# Side-chain edits in a minibinder against a HigA antidote protein

Our target is a bacterial addiction module antidote protein of the HigA family.

Target sequence: MQMYNPPHPGEILRELCLEPLNISVTKAAKALGVSRKTLSAILNGRAGISPEMALRLSLAFDTSPESWLNQQTQYDLWKTSQKSKKLKVERLFVANSA

Starting binder: SNLSPEEYARVKKILVDIIVAIDEGAISLDGSIVHVGAVSKDPVFKARFKRHAERVQRILKTNPKLSPEDRKEFIEEAVDIFIALN

Every structure and outcome here is a computed prediction, untested by experiment.

## E77->M + L85->F

We begin on binder helix 4, where E77 hydrogen-bonds to target N70 and L85 rests against target L21 and F61. With methionine and phenylalanine in their places, the variant ranks far lower than the start, which remains our incumbent. No reliable binding arrangement emerges, so we cannot separate lost polarity from added bulk.

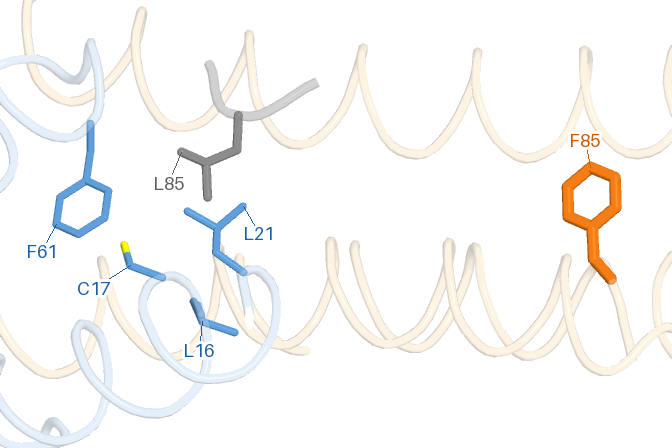
L85->F laid onto the earlier pose, with the old side chain gray, the new one orange, and target L16, C17, L21 and F61 blue. Dashes in these pictures mark polar contacts in a single prediction; some don't hold up in repeat predictions, and the text doesn't count them.

## R55->M

On helix 3, binder R55 forms a salt bridge with target E15 and lies against E19 and P20. Methionine is predicted to destabilize the complex greatly. The binder's placement becomes uncertain, plausibly because this acidic patch needs a positive partner.

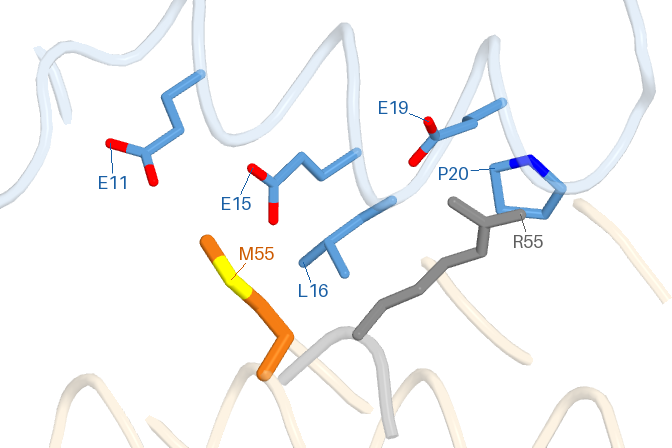
R55->M near target E15, E19 and P20.

## D70->V + I81->M

Back on helix 4, binder D70 touches target M3, and binder I81 touches target L16. This pair of edits is inferior by the score. Without a dependable model of the complex, we cannot say which is responsible.

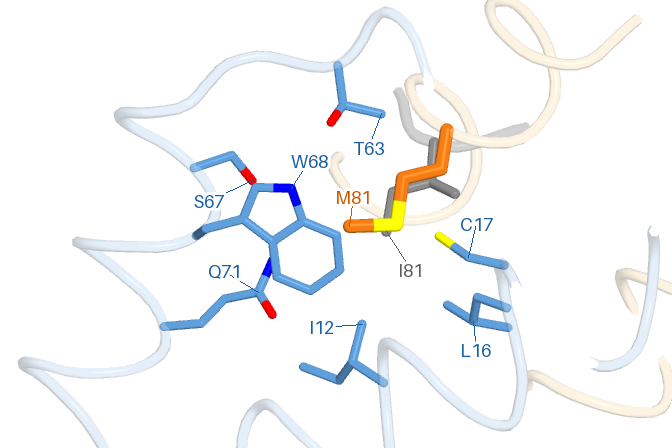
I81->M near target L16, C17 and W68.

## E77->Q

Now binder E77, the partner of target N70, becomes its neutral amide. The ranking is essentially unchanged, and we keep the incumbent. Q77 leans on target S67 and hydrogen-bonds to its backbone, apparently an even trade.

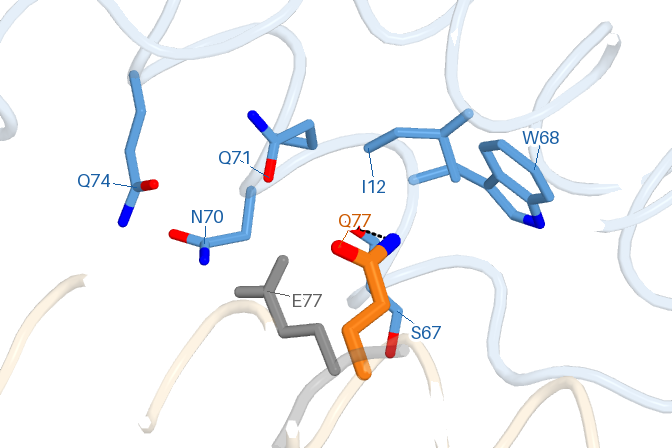
E77->Q with target S67, N70 and Q71.

## R55->W + F74->V

Tryptophan replaces binder R55, which pairs with target E15, and valine replaces helix 4's F74, which covers target I12. The variant is predicted to bind more weakly. Its pose is unresolved; losing either the charge or the aromatic packing could be the cause.

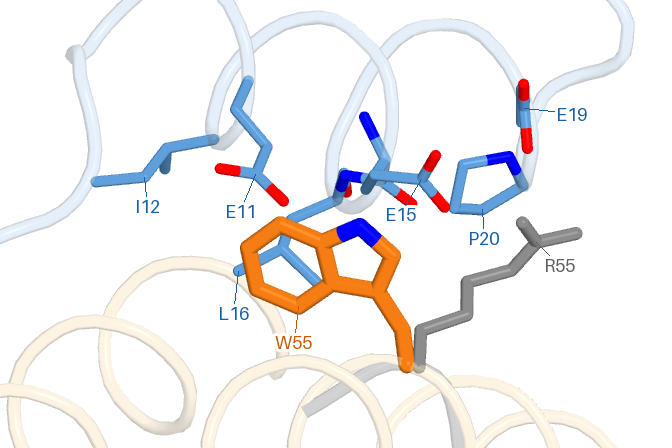
R55->W overlaid on the earlier pose, near target E15, E19 and P20.

## E77->S

What if binder E77, still bonded to target N70, shrinks to serine? The design ranks lower, with no trustworthy placement. Since glutamine is tolerated, reach probably matters more here than charge.

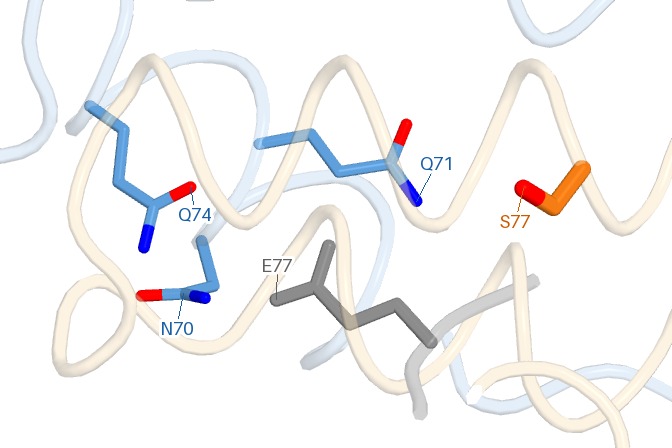
E77->S overlaid on the earlier pose, near target N70, Q71 and Q74.

## T62->R

Binder T62, on helix 3, has no lasting contact with the target. Arginine here is predicted to stabilize the complex, and this variant becomes the incumbent. R62 forms salt bridges with target E11 and E15, while binder R58 gains one with target E19. The long, positive side chain likely reaches acids that threonine cannot, outweighing contacts lost in the adjoining binder loop.

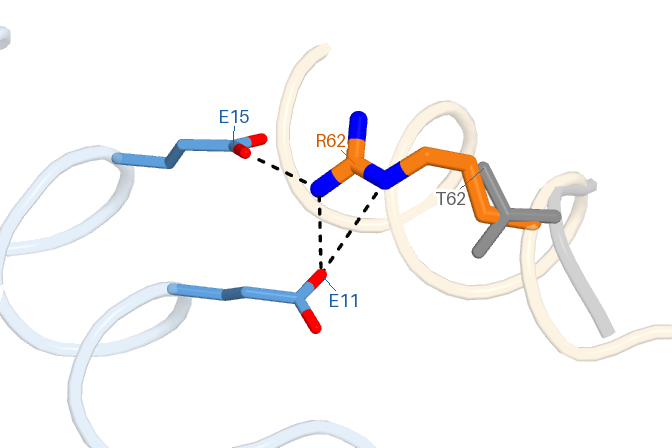
T62->R with target E11 and E15.

## R62->Y

Next we exchange that arginine, paired with target E11 and E15, for tyrosine. Predicted binding is much weaker. Y62 only grazes target N5 and E11, and binder R58 loses its bridge to target E19. Size alone seems no substitute for charge.

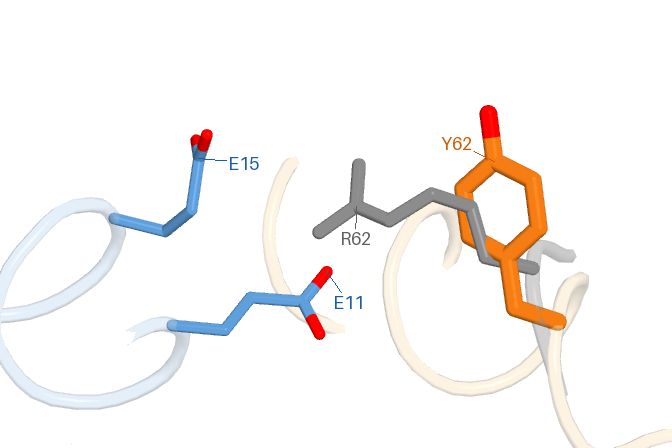
R62->Y with target E11 and E15.

## K65->E + E77->Q

Binder K65, in the loop between helices 3 and 4, lies against target Y4. We reverse its charge and again put glutamine at binder E77, the partner of target N70. The variant ranks higher, and both edits carry forward.

E65 still touches target Y4, and Q77 bonds to the backbone of target S67. Glutamine alone makes little difference in the starting design, which points toward E65, but that edit is never tested alone, and its contacts offer no explanation.

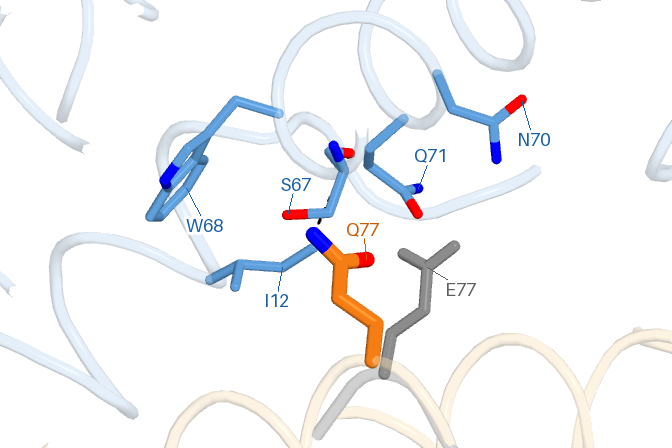
E77->Q with target S67, W68 and N70.

## R58->M + L66->V

Binder R58, on helix 3, bridges to target E15 and E19, while the loop's L66 merely brushes target Y4 through P7. Editing both is far inferior by the score. V66 contacts target M3 and Y4, but M58 only rests against target E15, and binder R62 loses its bridge to that acid. The disrupted charge network is a likely cause, though valine may contribute.

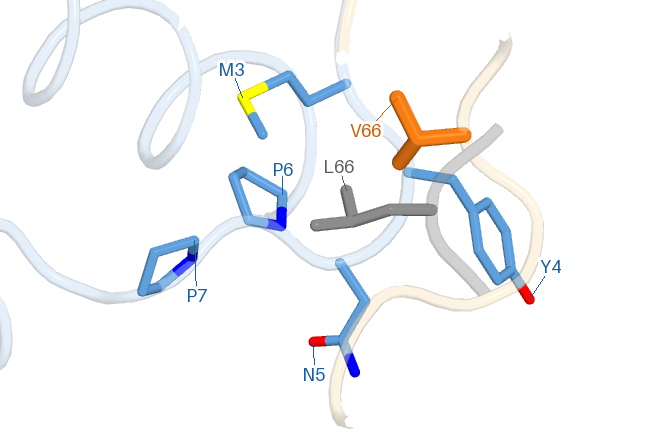
L66->V beside target M3 through P7.

## I59->Y

Binder I59, on helix 3, nestles among target P7, E15 and L16. With tyrosine, the design is predicted to bind far more weakly. No convincing pose remains; perhaps the ring is too large for this space.

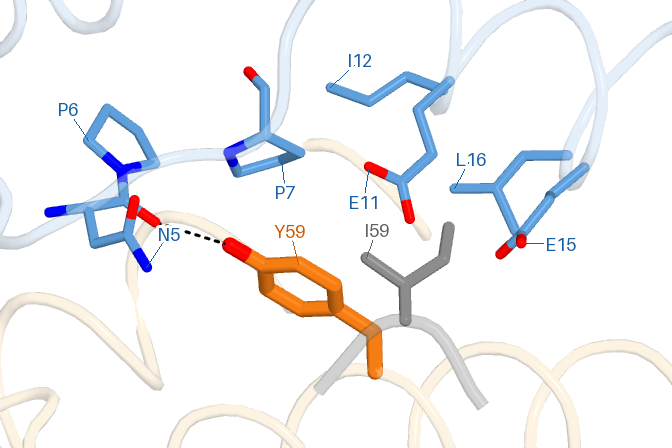
I59->Y among target P7, E15 and L16.

## I81->Q

Binder I81 sits against target L16 and C17. A glutamine here ranks far lower and leaves the binding geometry uncertain. A polar amide presumably suits this hydrophobic patch poorly.

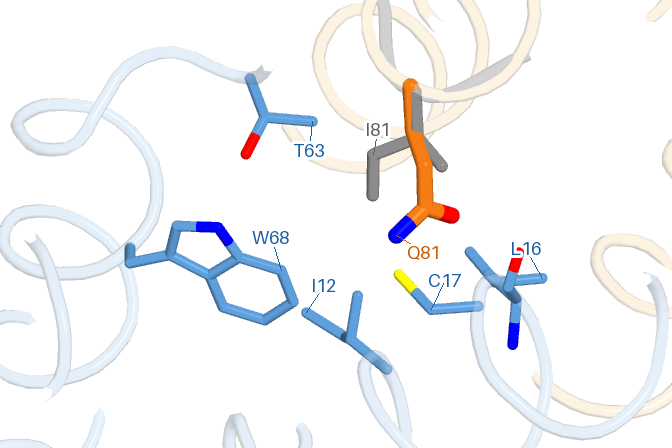
I81->Q overlaid on the earlier pose, near target L16, C17 and W68.

## R62->K

Can lysine stand in for binder R62 between target E11 and E15? The swap is predicted to destabilize the complex. K62 keeps the bridge to E11 but not to E15, suggesting that arginine's broad guanidinium group spans these acids better.

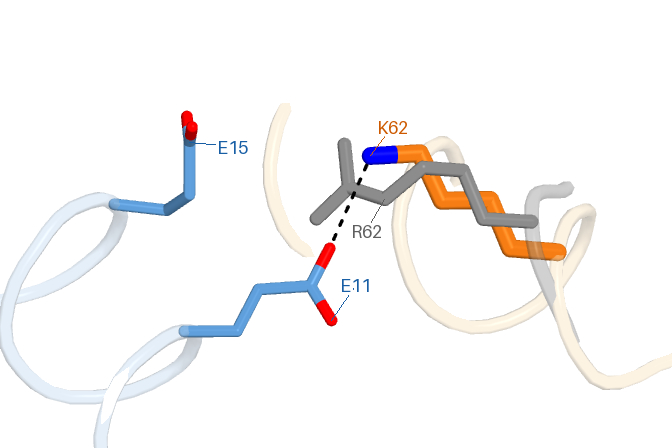
R62->K with target E11 and E15.

## D70->N

Binder D70, which touches target M3, now loses its charge while keeping its shape. This variant ranks lower. The asparagine only skims target Q74, and binder E73 also loses contact with target M3. Aspartate may help position the target's N-terminal segment, though the contacts do not show how.

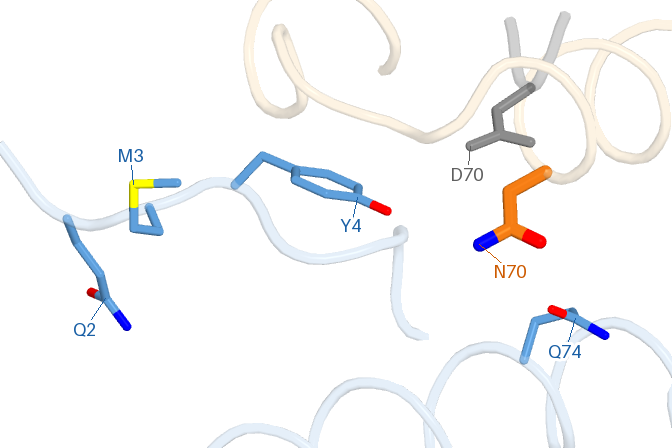
Binder D70->N near target M3, Y4 and Q74.

## N63->H

In the binder's loop, N63 rests on target P7. Histidine is predicted to bind more tightly, and it joins the incumbent. H63 lies against target P6 and P7 and hydrogen-bonds to target E11 and the N5 backbone. Its ring probably suits this spot by offering a flat face to the prolines and nitrogens to the polar groups.

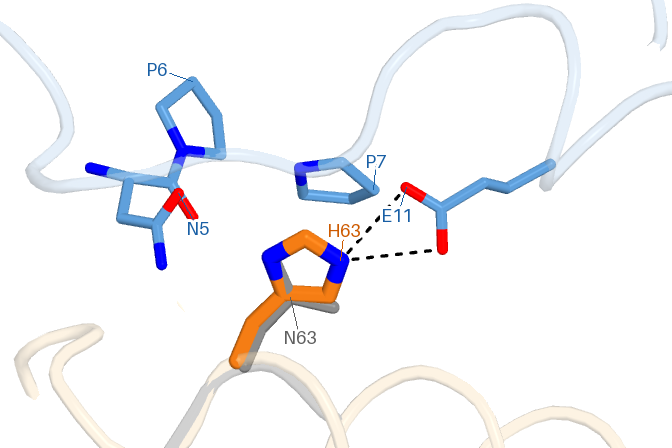
N63->H with target N5, P6, P7 and E11.

## R55->K + I81->W

Binder R55 now bridges to target E19 and touches P20, while binder I81 meets target L16 and C17. Together, lysine and tryptophan are predicted to destabilize the complex severely. K55 keeps the bridge, and W81 spreads across target I12, L16, T63 and S67. It hydrogen-bonds to S67 as binder Q77 loses its own bond there. Crowding is plausible, but we cannot clear the lysine.

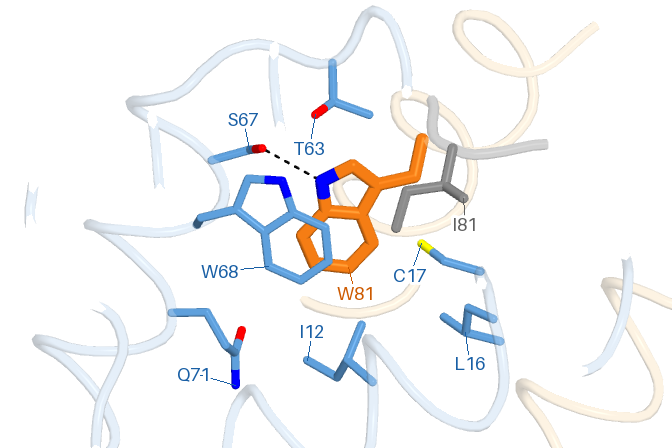
I81->W among target I12, L16, T63 and S67.

## R58->M + R62->A

Here we remove the binder arginines that together engage target E11, E15 and E19. The result is inferior by the score. M58 leans on target E15, A62 hardly reaches target E11, and binder R55 loses its bridge to target E19. The arginines appear to work as a network.

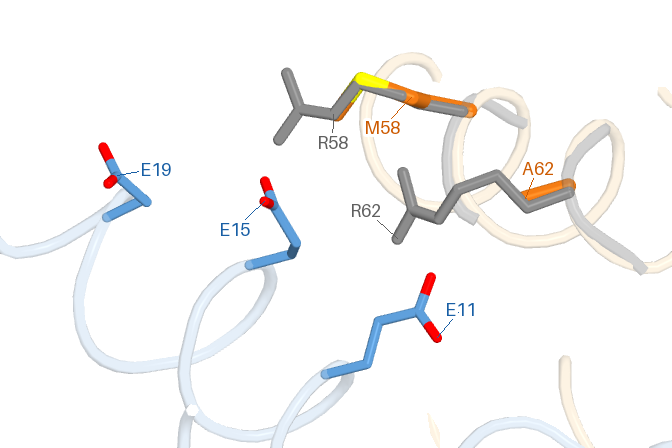
R58->M + R62->A with target E11, E15 and E19.

## R55->Y + E65->D

Tyrosine replaces binder R55, the partner of target E19, and aspartate shortens binder E65, which touches target Y4 and hydrogen-bonds to N5. The variant ranks lower. Y55 lies along target E15, E19 and P20 without a salt bridge, D65 keeps only target Y4, and binder Q77 lets go of target S67. Any of these losses could matter.

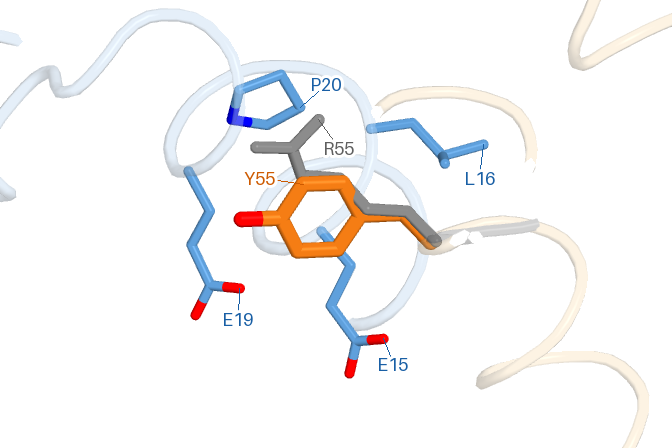
R55->Y with target E15, E19 and P20.

## T62->R + N63->H + K65->E + E77->Q

These edits make up our best design, which ranks far higher than the start and has a confidently predicted interface.

Final binder: SNLSPEEYARVKKILVDIIVAIDEGAISLDGSIVHVGAVSKDPVFKARFKRHAERVQRILKRHPELSPEDRKEFIEQAVDIFIALN

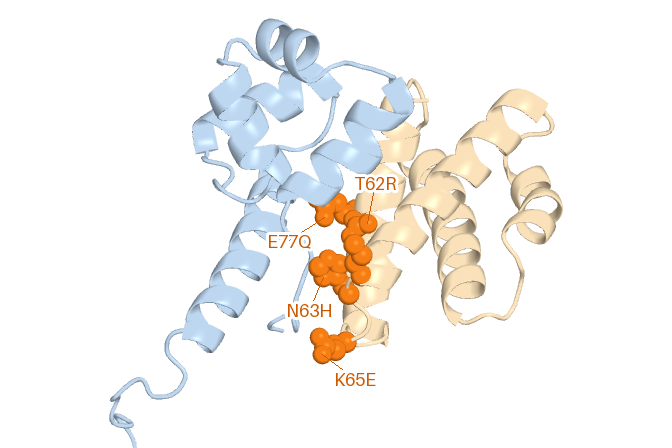
The final complex, with the target pale blue, the binder pale orange, and side chains that differ from the start as orange spheres.

So what does this target want? The predictions favor arginines at binder positions 55, 58 and 62, facing target E11, E15 and E19. Alongside them, they favor hydrophobic side chains of fitting size: binder V56, I59, F74, I81 and L85 cover target P7, I12, L16, C17 and F61.

Along the target's N-terminal segment, the preferred binder has histidine at 63, glutamate at 65, leucine at 66 and aspartate at 70. At binder position 77, a long polar side chain, glutamate or glutamine, fares best.

The predictions argue against neutralizing the arginines, using lysine at 62, shortening 77, placing tyrosine at 59 or making 81 polar. Extra bulk at 81 or 85 also looks unfavorable, although that evidence comes only from paired edits.